Reading substitutions in a minibinder against ribosomal protein L6

The target is 50S ribosomal protein L6 from Alphaproteobacteria.

Target sequence: MSRAGKYPVEIVSGVNVTITDTAVIVKGPKGELRVPLDTRNADLVDVKVDGDKVVVTPRKNADEKQSRVMWGTMTRNIKNAVIGVTEGFCKNICMKGVGFKASVKDNDLVLIAGYSHDVVLPIPDGISVEIGAIENGIVNFAIKGIDKHLVGQFADKVCKVRKVEPYKGKGIYYKGQKIIRKEGKKK

Starting binder, the first reference: PLYEGAYYEITVQFPADGGPLKVSIIAGRKATEETIRYVRRIARILRRKYRERGIPYEIEFKIRQ

Here is the predicted structure of the unmutated complex.
């Protein structure tokens, strides 16, 4: 059971939360996110306003296990939406390898990652990519957006373009990711 | 305006400038009498809670024709 469901979601400064019979809509300085409350979710949980908070509760007439799981999931999704529309989410990416480069062209992320061709990844709506400095031969860029799930999905897709290999540590990885290295031949 | 498919909306806004909490409750044209009773009850409960907690608030209730 997730503990996320037992904590109300606080409506913070600059945020509009709209609760309807079909969705929870969260609007803030950075944009708007919709958290669906479709037929399946609506049968498992209730979403209510309690003063300056949004409270999700499991429905008593639903399957108890499924209701408690959805309770946690819905609470977390609404909270992430509030954070996303105010602060945003960011994944910092590193690329290590000779001649590796990252650039943004025509809303595509273009990666030069040691293949015979450039890898071109369309940047999803709601995602921005900011190319950073090259530091000690390491290319840095940030993947930003208000939708935590979408930011994570795109960041994972980017890292899978060239998985980090253990001998030279070459590849594309999250900043701060622990890279397990193996010693190759010294000659 | 109501979001697509919605019979009612309850919007809560916490203004950045430190003004009162703003609540908008809208019942749509297709709202049943049960839905209208529900959102009226919510408005009454919220007014009571804000008064009891000393929270500055504004509540606007509207039934769309």
């Amino acid at each position: 059971m997730s503990r996320a469901g037992k904590y109300p979601v606080e409506i913070v400064s600059g945020v509009n939360v709209t609760i309807t019979d079909t969705a929870v809509i969260v609007k803030g300085p950075k944009g708007e996110l919709r958290v669906p409350l479709d037929t399946r979710n609506a049968d498992l949980v209730d979403v209510k306003v309690d003063g300056d908070k949004v409270v999700v509760t499991p429905r008593k007439n639903a399957d108890e296990k499924q209701s408690r799981v959805m309770w946690g999931t819905m609470t977390r999704n609404i909270k992430n939406a509030v954070i996303g529309v105010t602060e945003g989410f960011c994944k910092n990416i590193c690329m290590k390898g000779v001649g590796f480069k990252a650039s943004v062209k025509d809303n595509d992320l273009v990666l030069i990652a040691g293949y015979s061709h450039d890898v071109v990844l369309p940047i999803p709506d709601g995602i921005s990519v900011e190319i950073g400095a090259i530091e000690n031969g390491i290319v840095n860029f940030a993947i930003k957006g208000i939708d935590k799930h979408l930011v994570g999905q795109f960041a994972d897709k980017v890292c899978k373009v060239r998985k980090v290999e253990p001998y030279k540590g070459k590849g594309i990885y999250y900043k701060g990711q622990k890279i397990i290295r193996k010693e190759g031949k010294k000659k | 305006p109501l979001y697509e498919g919605a019979y009612y909306e309850i919007t809560v806004q916490f203004p950045a400038d430190g003004g009162p909490l703003k609540v908008s409750i809208i019942a749509g044209r297709k709202a049943t009498e049960e839905t209208i009773r529900y959102v009226r009850r919510i408005a009454r409960i919220l007014r009571r809670k804000y008064r009891e907690r000393g929270i500055p608030y504004e509540i606007e209730f509207k039934i769309r024709q």

All structures and outcomes here come from computation, not measurement.

Binder T11 hydrogen-bonds to target T18, and binder L46, on the helix, rests against target V49. Could T11N+L46F weaken the interaction? Yes, predicted binding falls sharply, and no reliable bound arrangement emerges. Asparagine may suit a strand less well than threonine, or phenylalanine may crowd target V49.

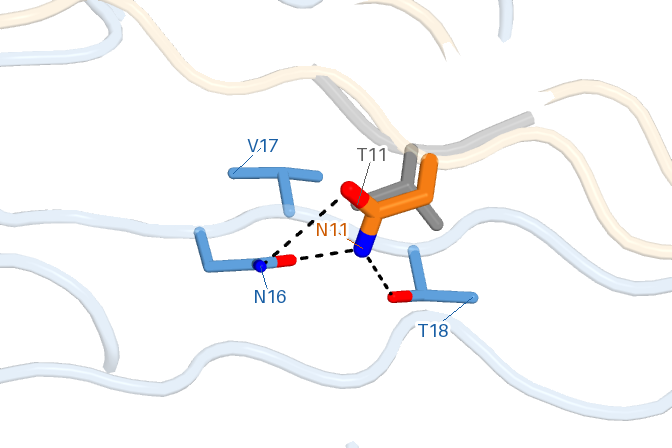
T11N beside target N16, V17 and T18, with the old side chain gray, the new one orange and target residues blue. Throughout, dashed lines are the polar contacts of just the one model drawn; a bond that most other predictions lack is treated as absent in the text.

Binder Q13, on the first strand, lies against target N16, while binder L46 meets target V49. Can I order Q13M+L46K without worrying about losing binding? No, binding is expected to drop steeply. The binder cannot be placed with confidence. A charge beside nonpolar valine is a plausible cause, though methionine may contribute.

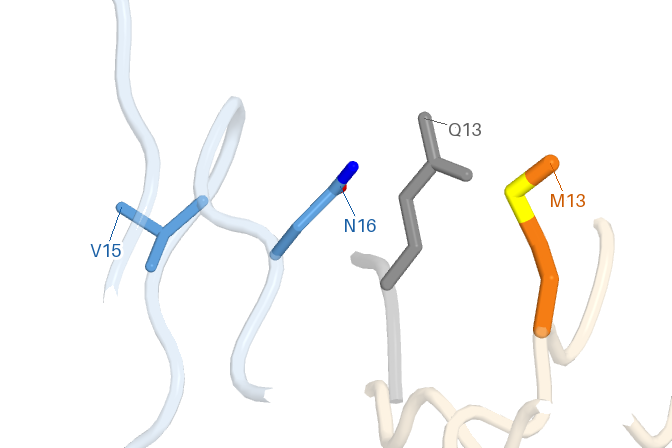
Q13M near target V15 and N16, with the variant laid onto the reference's pose.

Binder Y8 leans on target T20 and D21, and binder K49 forms a salt bridge from the helix to target D50. Can you tell me whether Y8R+K49H damages the interface? Yes, predicted binding suffers badly. Losing either the aromatic packing or the charge pair could matter, but the modelled complex is too uncertain to say.

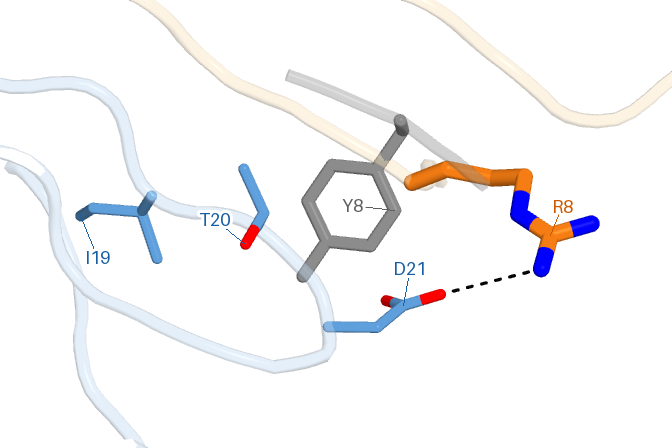
Y8R beside target I19, T20 and D21.

Binder Y7, in a loop, makes a backbone hydrogen bond to target D21. Binder F14, on the first strand, touches target I11, V12 and S13 and pairs its backbone with target G14 and V15. Could Y7K+F14R weaken the interaction? Unlikely; it is predicted to strengthen it greatly, and this variant becomes the reference.

Both positions keep their contacts, while binder R14 adds a salt bridge to target D52 and a hydrogen bond to the backbone of target I11. Arginine's long stem can pack while its charged tip reaches polar partners, which may explain the gain, although Y7K could share in it.

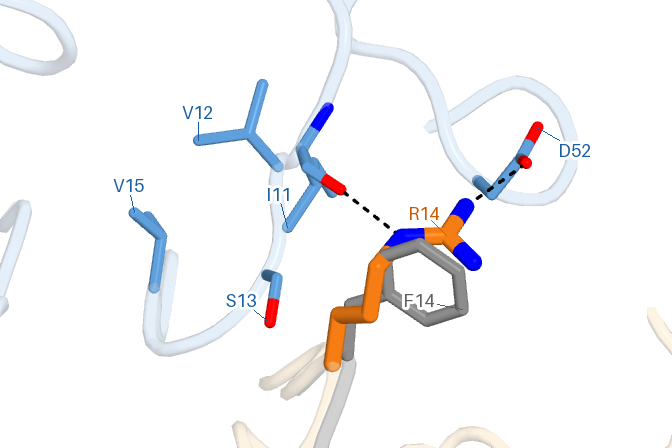
F14R among target I11, V12, S13, V15 and D52.

Binder V12 nestles against target I11 and V49 and pairs its backbone with target V17, while binder P15, in a loop, grazes target S13 and G14. Can I safely order V12F+P15L? No, computed binding drops a long way. Binder F12 keeps valine's partners, but binder R14 loses its hold on target I11 and V12, despite new contacts elsewhere. The larger ring may wedge this end of the strand away.

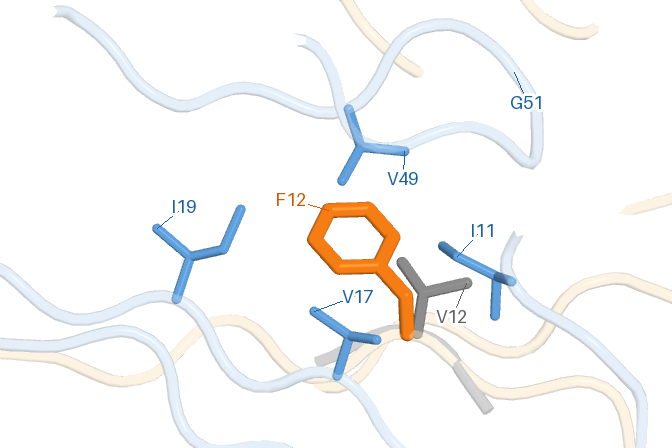
V12F among target I11, V17, I19, V49 and G51.

Binder Q13 touches target N16, whereas binder I42, on the helix, has no consistent target partner. Would you be able to tell me whether Q13N+I42M damages the interface? It should not: predicted binding improves, making this the new reference. The shorter binder N13 still touches target N16, and binder M42 gains no lasting contact, so the contacts leave the improvement unexplained.

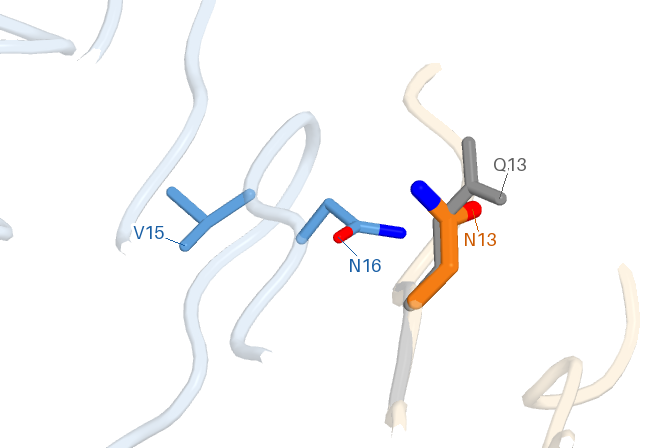
Q13N beside target V15 and N16.

Binder E4, in the opening loop, brushes target T22, and binder I10 pairs its backbone with target I19. Could E4L+I10S weaken the interaction? Yes, the prediction is much weaker binding. The backbone pairing survives, but binder Y8 leaves target T20 and D21, and binder Y3 loses a hydrogen bond to target K27. Branched isoleucine favors strands, so serine may loosen the whole segment.

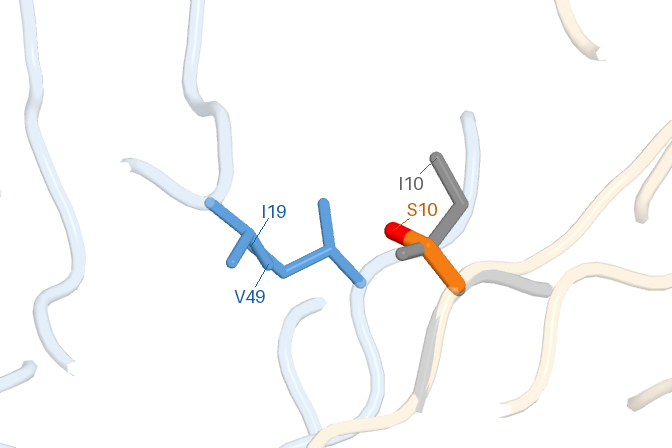
I10S near target I19 and V49.

Binder L21, on the second strand, sits against target D52, and binder L46 against target V49. Can I order L21H+L46D without risking binding? No, binding is expected to drop. Binder H21 keeps its neighbor, while binder D46 trades nonpolar packing for a hydrogen bond to the backbone of target G51. Among other shifts, the salt bridge of binder R14 moves from target D52 to target E10. The new contacts apparently do not repay those lost.

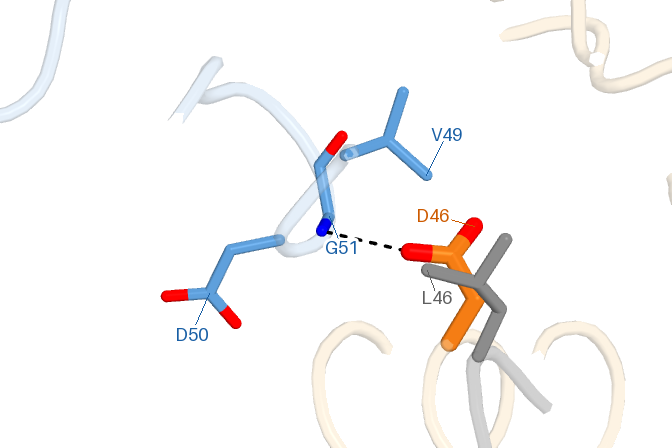
L46D beside target V49, D50 and G51.

Binder Y3, in the opening loop, covers target T18 and I25 and hydrogen-bonds to target K27. Binder E9 lies across target T18 and T20. Can you say whether Y3S+E9M damages the interface? It probably does not, as predicted binding holds, and the reference stays. Binder M9 packs where glutamate did, while binder S3 makes no lasting contact. The tyrosine may be dispensable, unless methionine offsets its loss.

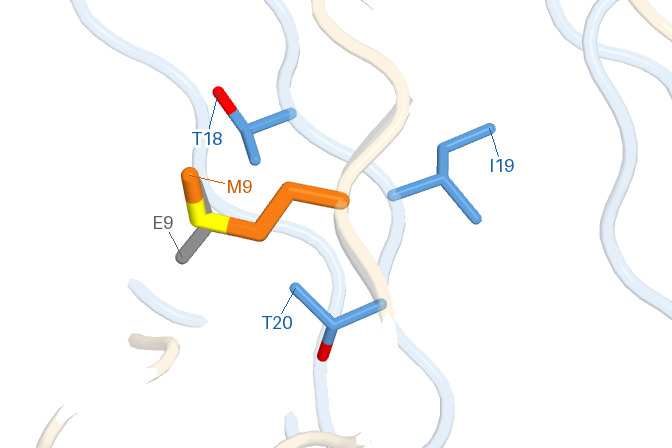
E9M beside target T18, I19 and T20.

Binder Y50, on the helix, rests on target G51 and hydrogen-bonds to its backbone, while binder Y3 meets target T18, I25 and K27. Could Y3F+Y50R weaken the interaction? Yes, modelled binding weakens greatly. Binder F3 still packs but cannot bond to target K27, binder R50 finds no stable partner, and binder N13 slips off target N16. Since the variant with serine at position 3 is tolerated, losing Y50 is the likelier cause: its flat ring probably suits the backbone that glycine leaves exposed.

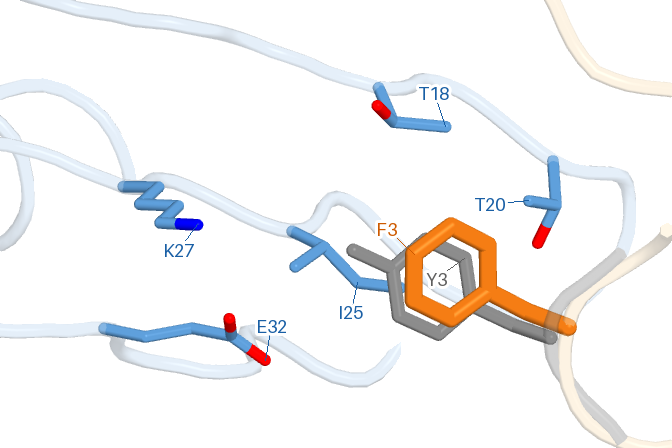
Y3F among target T18, T20, I25, K27 and E32.

On the first strand, binder Y8 contacts target T20 and D21, and binder E9 contacts target T18 and T20. Can I order Y8H+E9H without worry? No, predicted binding declines. Binder H9 keeps the same neighbors, but binder H8 only skims the target, suggesting that the smaller ring covers this patch less well.

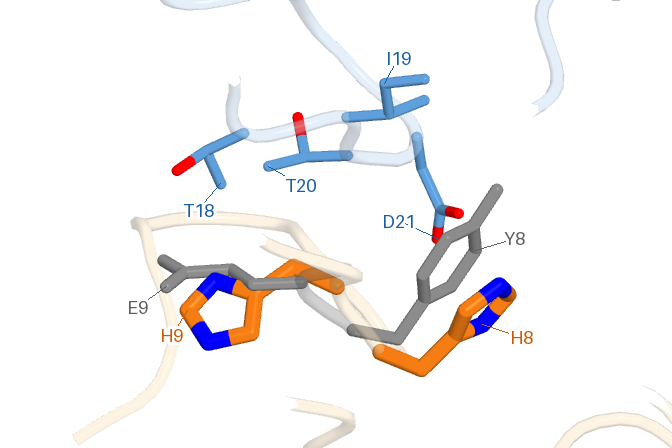
Y8H+E9H beside target T18, I19, T20 and D21.

On the helix, binder T35 has no regular target contact, and binder K49 pairs its charge with target D50. Could you tell me whether T35Q+K49Q damages the interface? It is predicted to benefit binding instead, and this variant becomes the reference. Binder Q49 hydrogen-bonds to target D50 and the backbone of target G51, while binder Q35 just reaches target D21. A neutral amide may fit this turn better than a charge does, though neither substitution is tested alone.

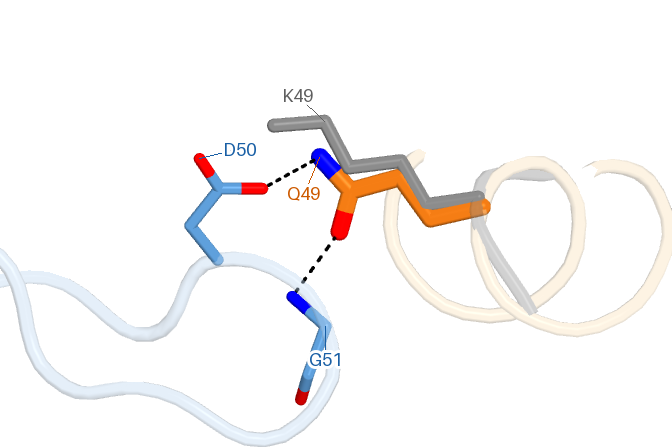
K49Q beside target D50 and G51.

Neither binder P1, at the chain's start, nor binder I59, on the third strand, touches the target consistently. Could P1G+I59L weaken the interaction? Unlikely; computed binding stays similar, and the reference is kept. The replacements also remain out of contact, presumably why little changes.

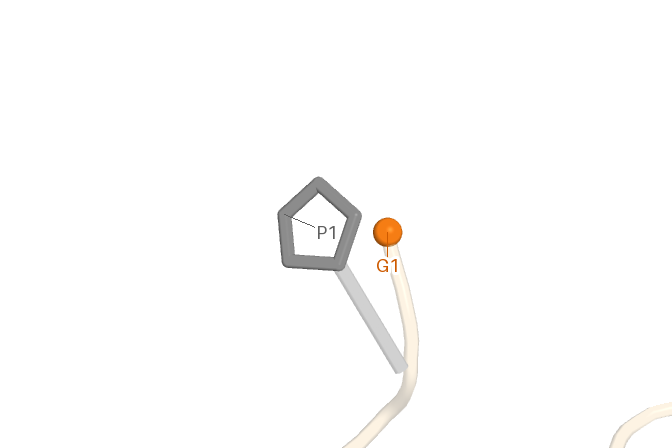
P1G, with no target residue close enough to draw.

Binder R14 lies along target I11 to V15 and bridges to target D52, while binder A16, in a loop, brushes target S13 and G14. Can I order R14F+A16K without losing binding? No, binding is expected to fall. Binder K16 settles against target G14, and binder F14 keeps the backbone pairing but loses arginine's salt bridge and its hydrogen bond to target I11. Binder N13 also loses a hydrogen bond to target N16, and binder L21 leaves target D52. This supports a role for arginine's polar tip.

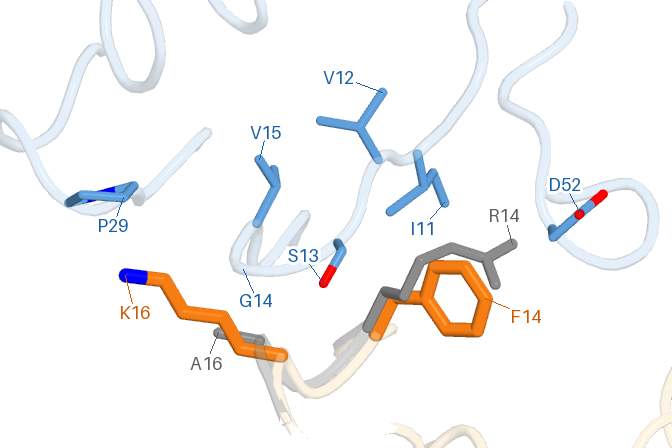
R14F+A16K near target I11 to V15, P29 and D52.

Binder E4 lightly touches target T22, and binder R53, on the helix, forms a salt bridge with target D50. Can you tell me whether E4I+R53Q damages the interface? Predicted binding holds about level, so probably not, and the reference stays. Neither new residue keeps a target contact. The bridge may be expendable because binder Q49 already engages target D50.

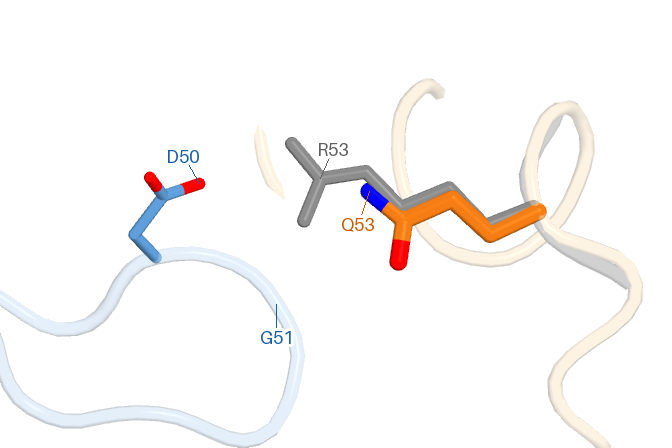
R53Q near target D50 and G51.

The best design carries Y7K+Q13N+F14R+T35Q+I42M+K49Q. It is predicted to bind far better than the start, with a confidently modelled interface.

Its sequence: PLYEGAKYEITVNRPADGGPLKVSIIAGRKATEEQIRYVRRMARILRRQYRERGIPYEIEFKIRQ

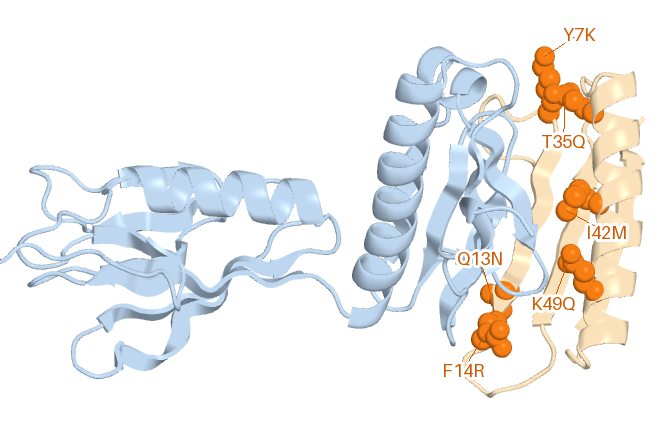
The final complex, with the target pale blue, the binder pale orange and side chains that differ from the start as orange spheres.

The predictions favor a binder strand whose positions 10, 12 and 14 pair backbone to backbone with the target's strand from G14 to I19. On that binder strand they prefer tyrosine at 8, branched residues at 10 to 12, and arginine at 14 to reach target D52, with asparagine fitting at 13. On the binder's helix, they favor leucine at 46 against target V49, with glutamine at 49 and tyrosine at 50 hydrogen-bonding to the turn at target D50 and G51. Binder positions 1, 3, 4, 9, 53 and 59 look more forgiving.

Because the substitutions come in pairs, each preference is an inference. With that caution, the predictions argue against a bulky ring at binder position 12, weak strand formers at 10 and 11, charged or aromatic residues at 46, and giving up the tyrosine at 8 or 50.